The target is a predicted nuclease of the RNase H fold, HicB family, from Acidaminococcaceae, possibly just one domain of it.

Target sequence: MKDINFYMNLDYPYEITPEEDSGYHAEIPLLPGCIAHGETEEEALQYLNVAKCEWISGMLERHIPIPQPPYKVISVSHNWKRTGR

Starting nanobody (VHH), numbered sequentially along the chain: QVQLQESGGGLVQAGGSLRLSCAASGRTSRIYGMGWFRQAPGKEREFVATIWLRHGRTYYTDSVKGRFTISRDNAKNTVYLQMNSLKPDDTAVYYCAALNPGYANIGFPDGYDYWGQGTQVTVSS

The predicted pose of the binder on its target:
Amino acid sequence: MKDINFYMNLDYPYEITPEEDSGYHAEIPLLPGCIAHGETEEEALQYLNVAKCEWISGMLERHIPIPQPPYKVISVSHNWKRTGR
Amino acid sequence: QVQLQESGGGLVQAGGSLRLSCAASGRTSRIYGMGWFRQAPGKEREFVATIWLRHGRTYYTDSVKGRFTISRDNAKNTVYLQMNSLKPDDTAVYYCAALNPGYANIGFPDGYDYWGQGTQVTVSS
Repeated sequence: MKDINFYMNLDYPYEITPEEDSGYHAEIPLLPGCIAHGETEEEALQYLNVAKCEWISGMLERHIPIPQPPYKVISVSHNWKRTGR
Repeated sequence: QVQLQESGGGLVQAGGSLRLSCAASGRTSRIYGMGWFRQAPGKEREFVATIWLRHGRTYYTDSVKGRFTISRDNAKNTVYLQMNSLKPDDTAVYYCAALNPGYANIGFPDGYDYWGQGTQVTVSS
């Protein structure tokens, strides 16, 4: 059975973008609506991890299929993409 | 506190168009995003569309893509939902919702901090 731990260990690509005024917007495109905002990149990524957990939990509760990333779990994020968690 | 006021609901024939408005008042400087949910009788409130007020990025549920457009007027603290090619299945009470900065799952009602009272949209066949 695929539970919260299964999905939290998958490598979902994310995007982080500076806001016009201050702070950073972060989102996981494969999980539509999973978003965060922080005053620093690190804060935004911390909030994004919380949002990911809540997004996945909400879908599991509702029995809605959860998309998986197009490749296997990869623990390294900083050569070409950054990952949640 | 933030208050949300919807307007623009009504009765329309299938294939027609309707434009909803949601005006925010109060402590609006904290609002990060605004959007729309809808609820048909006997169903759960479902996500329709959300827009980020700072950079204008939009999100839609699949069933409304290409027919509905969400837009913003930040000077008026107002968002709009342009609904084209309306179908009887679009009949629902439409609720405006807003969220503070931090984190959210915008596809669920729990991700939103403020709610309007709702406006009825009825699409006749």

All structures and effects on binding described here come from computation, not experiment.

The first mutant carries A104G in the binder's CDR3. The starting design has no reliably modelled pose, so A104 has no known partners. One would expect this variant to bind about as tightly as the start. Its pose is also uncertain, and the mutation is set aside.

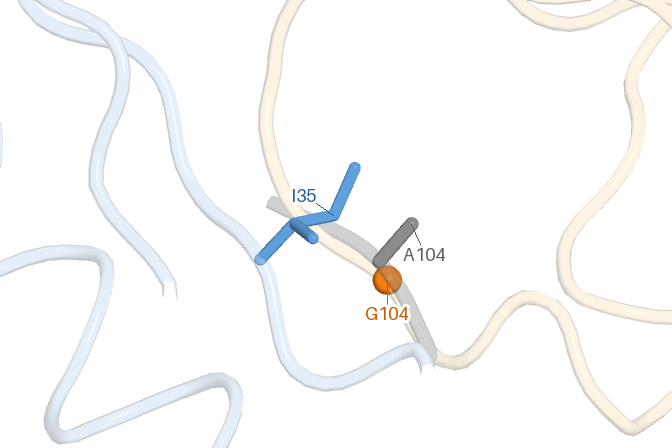
Binder mutation A104G near target I35, with the old side chain in gray, the new one in orange and target residues in blue. These views use one predicted model apiece and draw its polar contacts as dashes; the text counts only contacts that most of the models share.

The next mutant combines R54Q in CDR2 with I106L in CDR3, neither position having defined contacts. Once they are introduced, the predicted interaction is essentially unaltered. Removing a charge and reshaping a hydrophobic side chain leave the pose unresolved, and neither is kept.

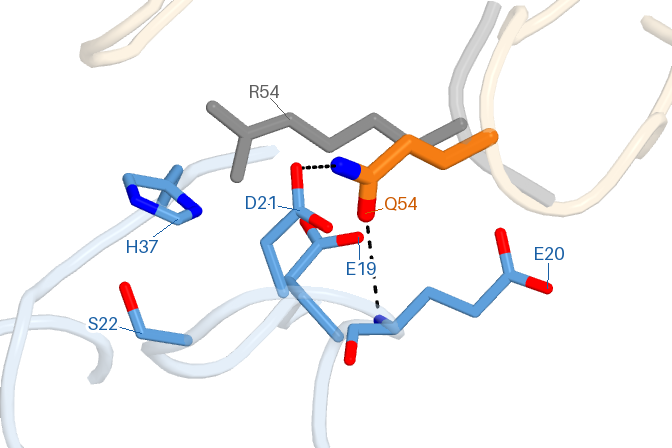
R54Q with target E19, S22 and H37.

Y32Q in CDR1, W52V in CDR2 and F108Y in CDR3 replace aromatic residues whose partners are likewise undefined. In this variant, predicted recognition of the target is poorer. There is no trustworthy pose to explain why, and the starting design stays.

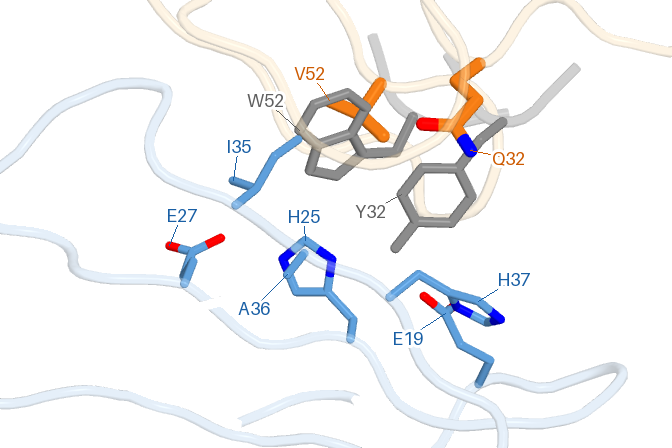
Y32Q and W52V with target H25, I35 and H37.

G107I and F108L alter neighboring CDR3 residues, again with no established contacts. Their predicted effect on binding is an improvement, and both are carried forward. The binder now has a defined pose, with I107 against target W55 and M59, and L108 against target G58, M59 and R62. Aliphatic side chains plausibly suit this largely nonpolar helix face, though neither mutation can be credited alone.

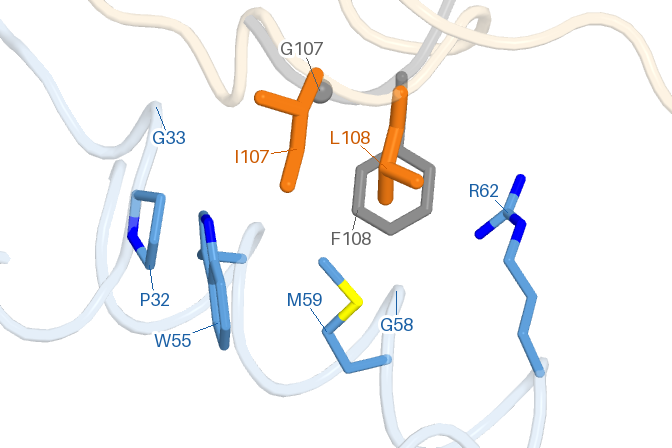
G107I and F108L with target W55, G58, M59 and R62.

H55R, Y103L and L108Y come next. Binder H55, in CDR2, grazes target E19 and H25. In CDR3, Y103 rests on target A36, Y47, V50 and A51, and L108 on target G58, M59 and R62. The variant is predicted to be a compromised binder and is dropped. The pose becomes uncertain again. Losing the broad ring of Y103 may matter, but either of the other mutations could be responsible.

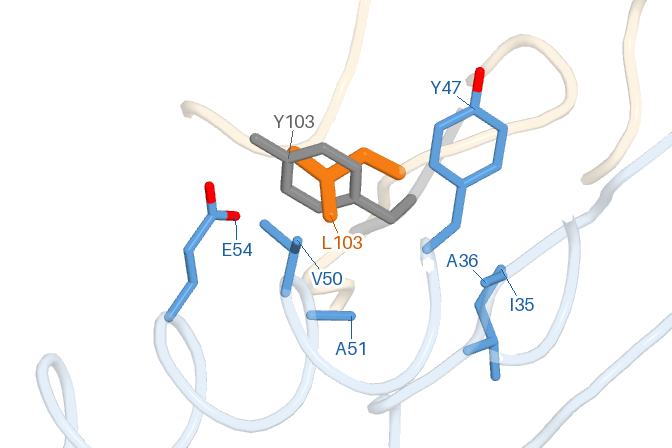
Y103L with target A36, Y47, V50 and A51.

G102P replaces a CDR3 glycine whose backbone hydrogen-bonds to that of target H37. Relative to the best design so far, the mutant is predicted to bind far better, and it is adopted. Proline keeps the hydrogen bond and adds packing on target Y47, although binder Y32 loses touch with target H37. The ring likely stiffens the loop in a shape suited to the target strand while offering a nonpolar surface to the tyrosine.

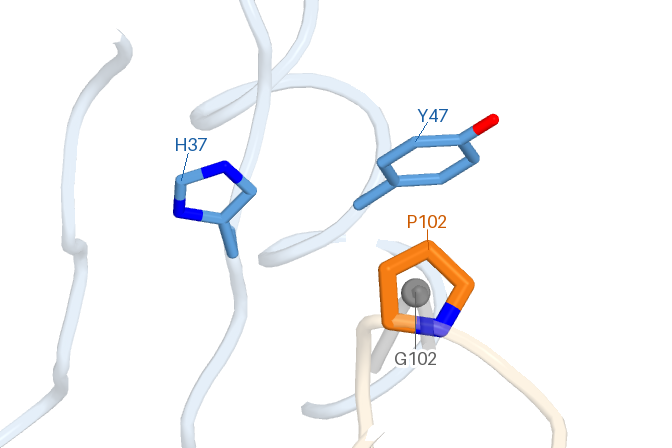
G102P with target H37 and Y47.

I107L moves the branch point of a binder side chain that now leans on target M59. One would expect this variant to bind about as tightly as the best design so far. Leucine contacts target P32 and G33 instead, apparently trading one small nonpolar contact for another. Isoleucine stays.

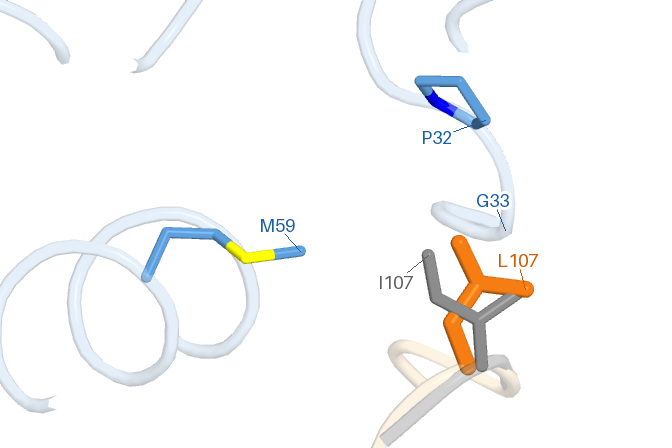
I107L with target P32, G33 and M59.

A104G returns, now in a design where binder A104 forms a backbone hydrogen bond with target I35. Once it is introduced, the modelled interaction strengthens, and glycine is kept. The hydrogen bond persists, and binder I107 gains contact with target P32. Removing the methyl group may let the loop settle more closely. The same mutation made no clear difference at the start, perhaps because it needs an already well-placed loop.

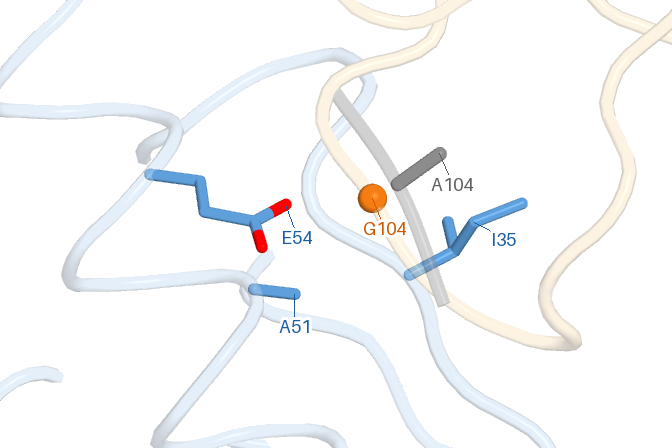
A104G with target I35, A51 and E54.

R57K changes a CDR2 arginine that forms a salt bridge with target E19 and lies against target H25. Predicted recognition of the target is intact but no better, so arginine stays. Lysine pairs with target E27 instead, while binder R54 gains packing on target H37 and binder W52 loses it. One salt bridge seems to substitute for the other on this acidic patch.

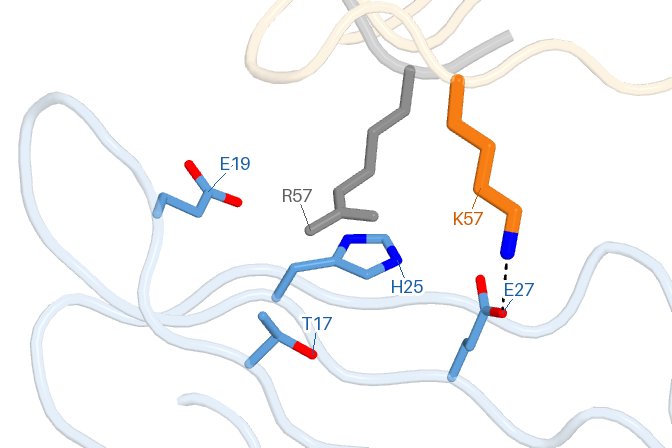
R57K with target E19, H25 and E27.

N100T, P101R and N105F all fall in CDR3. Binder N100 and P101 have no lasting target contacts, while N105 touches target W55. The computed result is an impairment of binding, and the set is discarded. R101 forms a salt bridge with target E54, and F105 spreads over target E54, W55 and M59. However, binder W52 loses target H37, and binder L108 loses target M59. The bulkier residues may gain their contacts by displacing others.

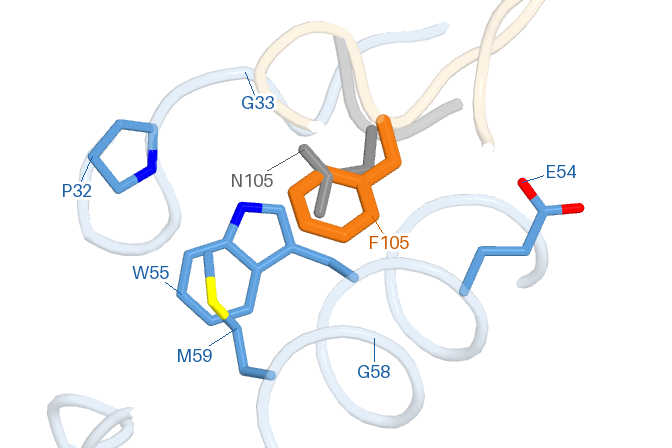
N105F with target E54, W55 and M59.

N105L alone swaps the binder asparagine beside target W55 for a hydrophobic residue of similar size. The variant is modelled as a weaker binder and is not kept. Leucine still touches target W55, so the contacts do not explain the loss, but added hydrophobicity is evidently not enough here.

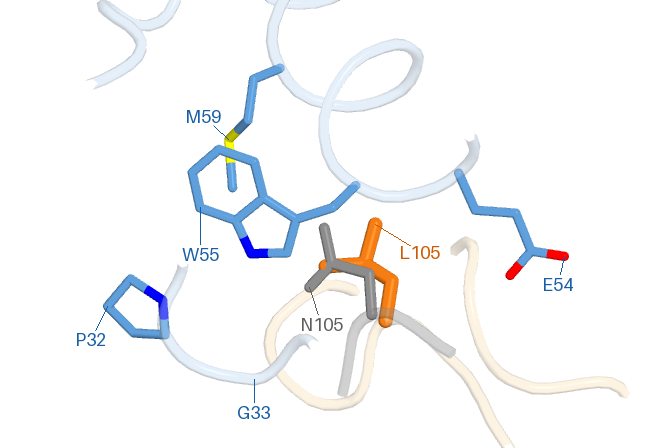
N105L with target E54, W55 and M59.

Another CDR3 mutant combines N105P, I106V and G111A. Binder N105 touches target W55, and G111 has no stable partner. Binder I106 makes a backbone hydrogen bond with target G33 and packs against target G33 and I35. Relative to the best design so far, this mutant is predicted to bind better, and all three mutations are retained. P105 contacts target E54 and W55, V106 preserves the isoleucine's interactions, and A111 stays off the target. Binder I107 gains target W55, while L108 loses target M59. Proline may fix a useful bend that leucine cannot, though its contribution is not isolated.

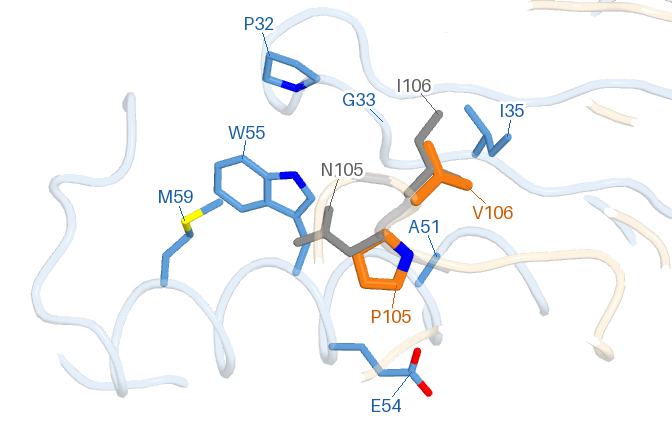
N105P and I106V with target G33, I35, E54 and W55.

L99I, P101T and D110E also lie in CDR3. Binder L99 and P101 make no consistent target contact, while D110 forms a salt bridge with target R62 close to the like-charged target E61. One would expect this variant to bind more tightly, and it becomes the best design so far. The new residues repeat the old contact pattern, but CDR2 shifts. Binder R54 trades its salt bridge with target E39 for one with E19, hydrogen-bonds to the target S22 backbone and packs on target H37. Binder H55 stops packing on target E19 and H37. The benefit may therefore be indirect, and no single mutation can claim it.

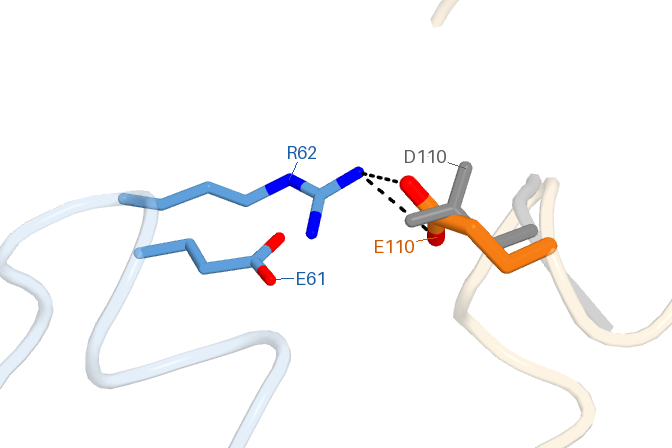
D110E with target E61 and R62.

R57N, P102I and G104V span CDR2 and CDR3. Binder R57 lies on target H25. Binder P102 packs on target H37 and Y47 and shares a backbone hydrogen bond with H37, as G104 does with target I35. Once the mutations are introduced, the predicted interaction weakens sharply, and they are rejected. The backbone bonds survive, binder N57 and Y59 hydrogen-bond to target E27, and binder H55 switches its hydrogen bond from target H25 to E19. But I102 no longer packs on target H37, and binder Y103 loses target A51. Beta-branched residues may distort a loop shape that proline and glycine support, although R57N could also contribute.

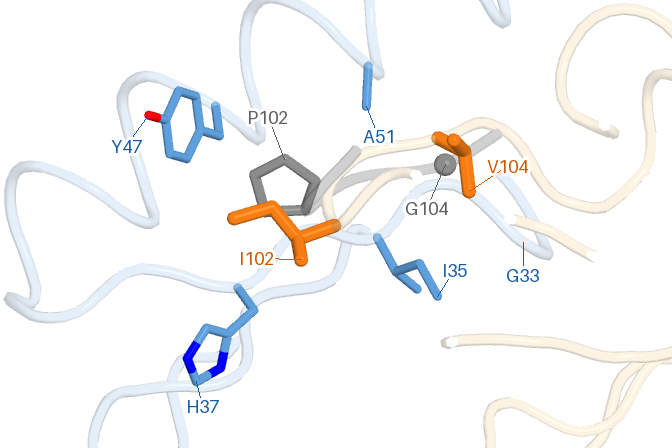
P102I and G104V with target I35, H37 and Y47.

P105N and E110D restore two original CDR3 residues. Binder P105 sits against target E54 and W55, and E110 pairs with target R62 near E61. In this variant, predicted recognition is much poorer, so neither reversion is kept. D110 retains the salt bridge, N105 touches and hydrogen-bonds to target W55, and binder L108 gains target R62. However, position 105 loses target E54, and binder I107 loses target W55. This fits a loop-shaping role for proline, though the shorter acid may share the blame.

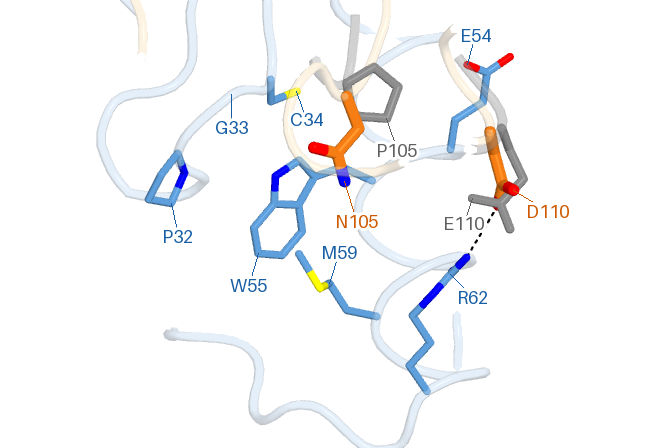
P105N and E110D with target E54, W55 and R62.

E110Y removes the binder carboxylate that pairs with target R62 and lies near target E61. The expected effect on binding is an impairment, and glutamate stays. Tyrosine packs on target E54 and G58 and hydrogen-bonds to their backbone. These contacts, even with the nearby repulsion gone, apparently fail to make up for the salt bridge.

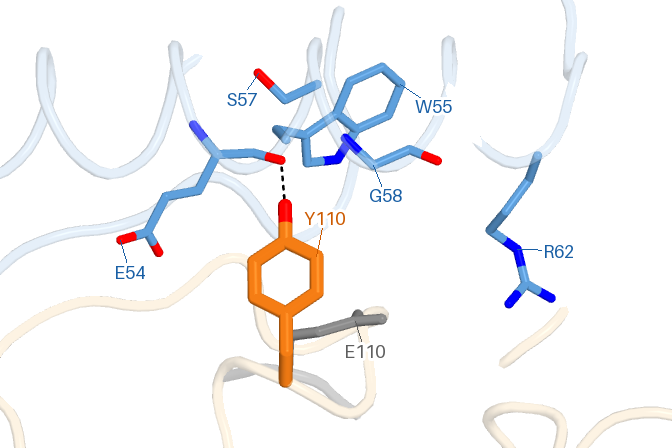
E110Y with target E54, G58 and R62.

The best design overall carries L99I, P101T, G102P, A104G, N105P, I106V, G107I, F108L, D110E and G111A, all in CDR3. It has a confidently modelled interface and is predicted to bind far better than the start.

Final sequence: QVQLQESGGGLVQAGGSLRLSCAASGRTSRIYGMGWFRQAPGKEREFVATIWLRHGRTYYTDSVKGRFTISRDNAKNTVYLQMNSLKPDDTAVYYCAAINTPYGPVILPEAYDYWGQGTQVTVSS

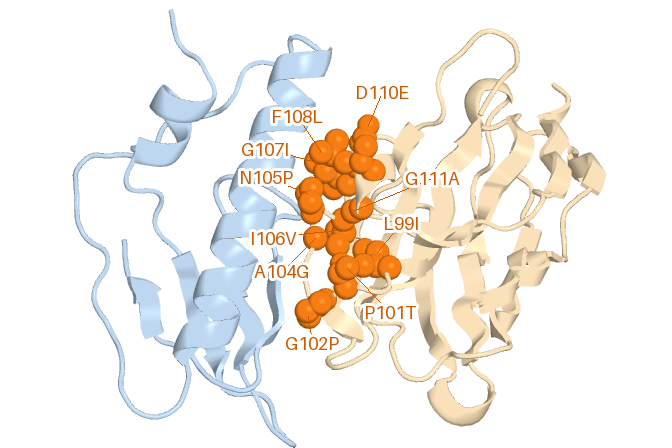
The final complex, with the target in pale blue, the binder in pale orange and side chains that differ from the start as orange spheres.

For this target, the predictions favor a CDR3 whose positions 102, 104 and 106 make backbone hydrogen bonds with target H37, I35 and G33. They prefer proline at binder 102, glycine at 104 and, less certainly, proline at 105. Around this backbone, the interface uses binder Y103 on target A36, Y47, V50 and A51, a small aliphatic residue at 106, and isoleucine or leucine at 107 near target P32, W55 and M59. An acid at binder 110 is favored opposite target R62.

In CDR2, binder W52 and Y59 cover target I35, H55 and R57 meet target H25, and R54 supplies a positive charge for target E19. Lysine is tolerated at 57. The predictions discourage leucine at 105 and tyrosine at 110 and, from combined mutations only, phenylalanine at 105 and beta-branched residues at 102 and 104. Extra contacts seem to be of little use when they disturb the fit of the loop.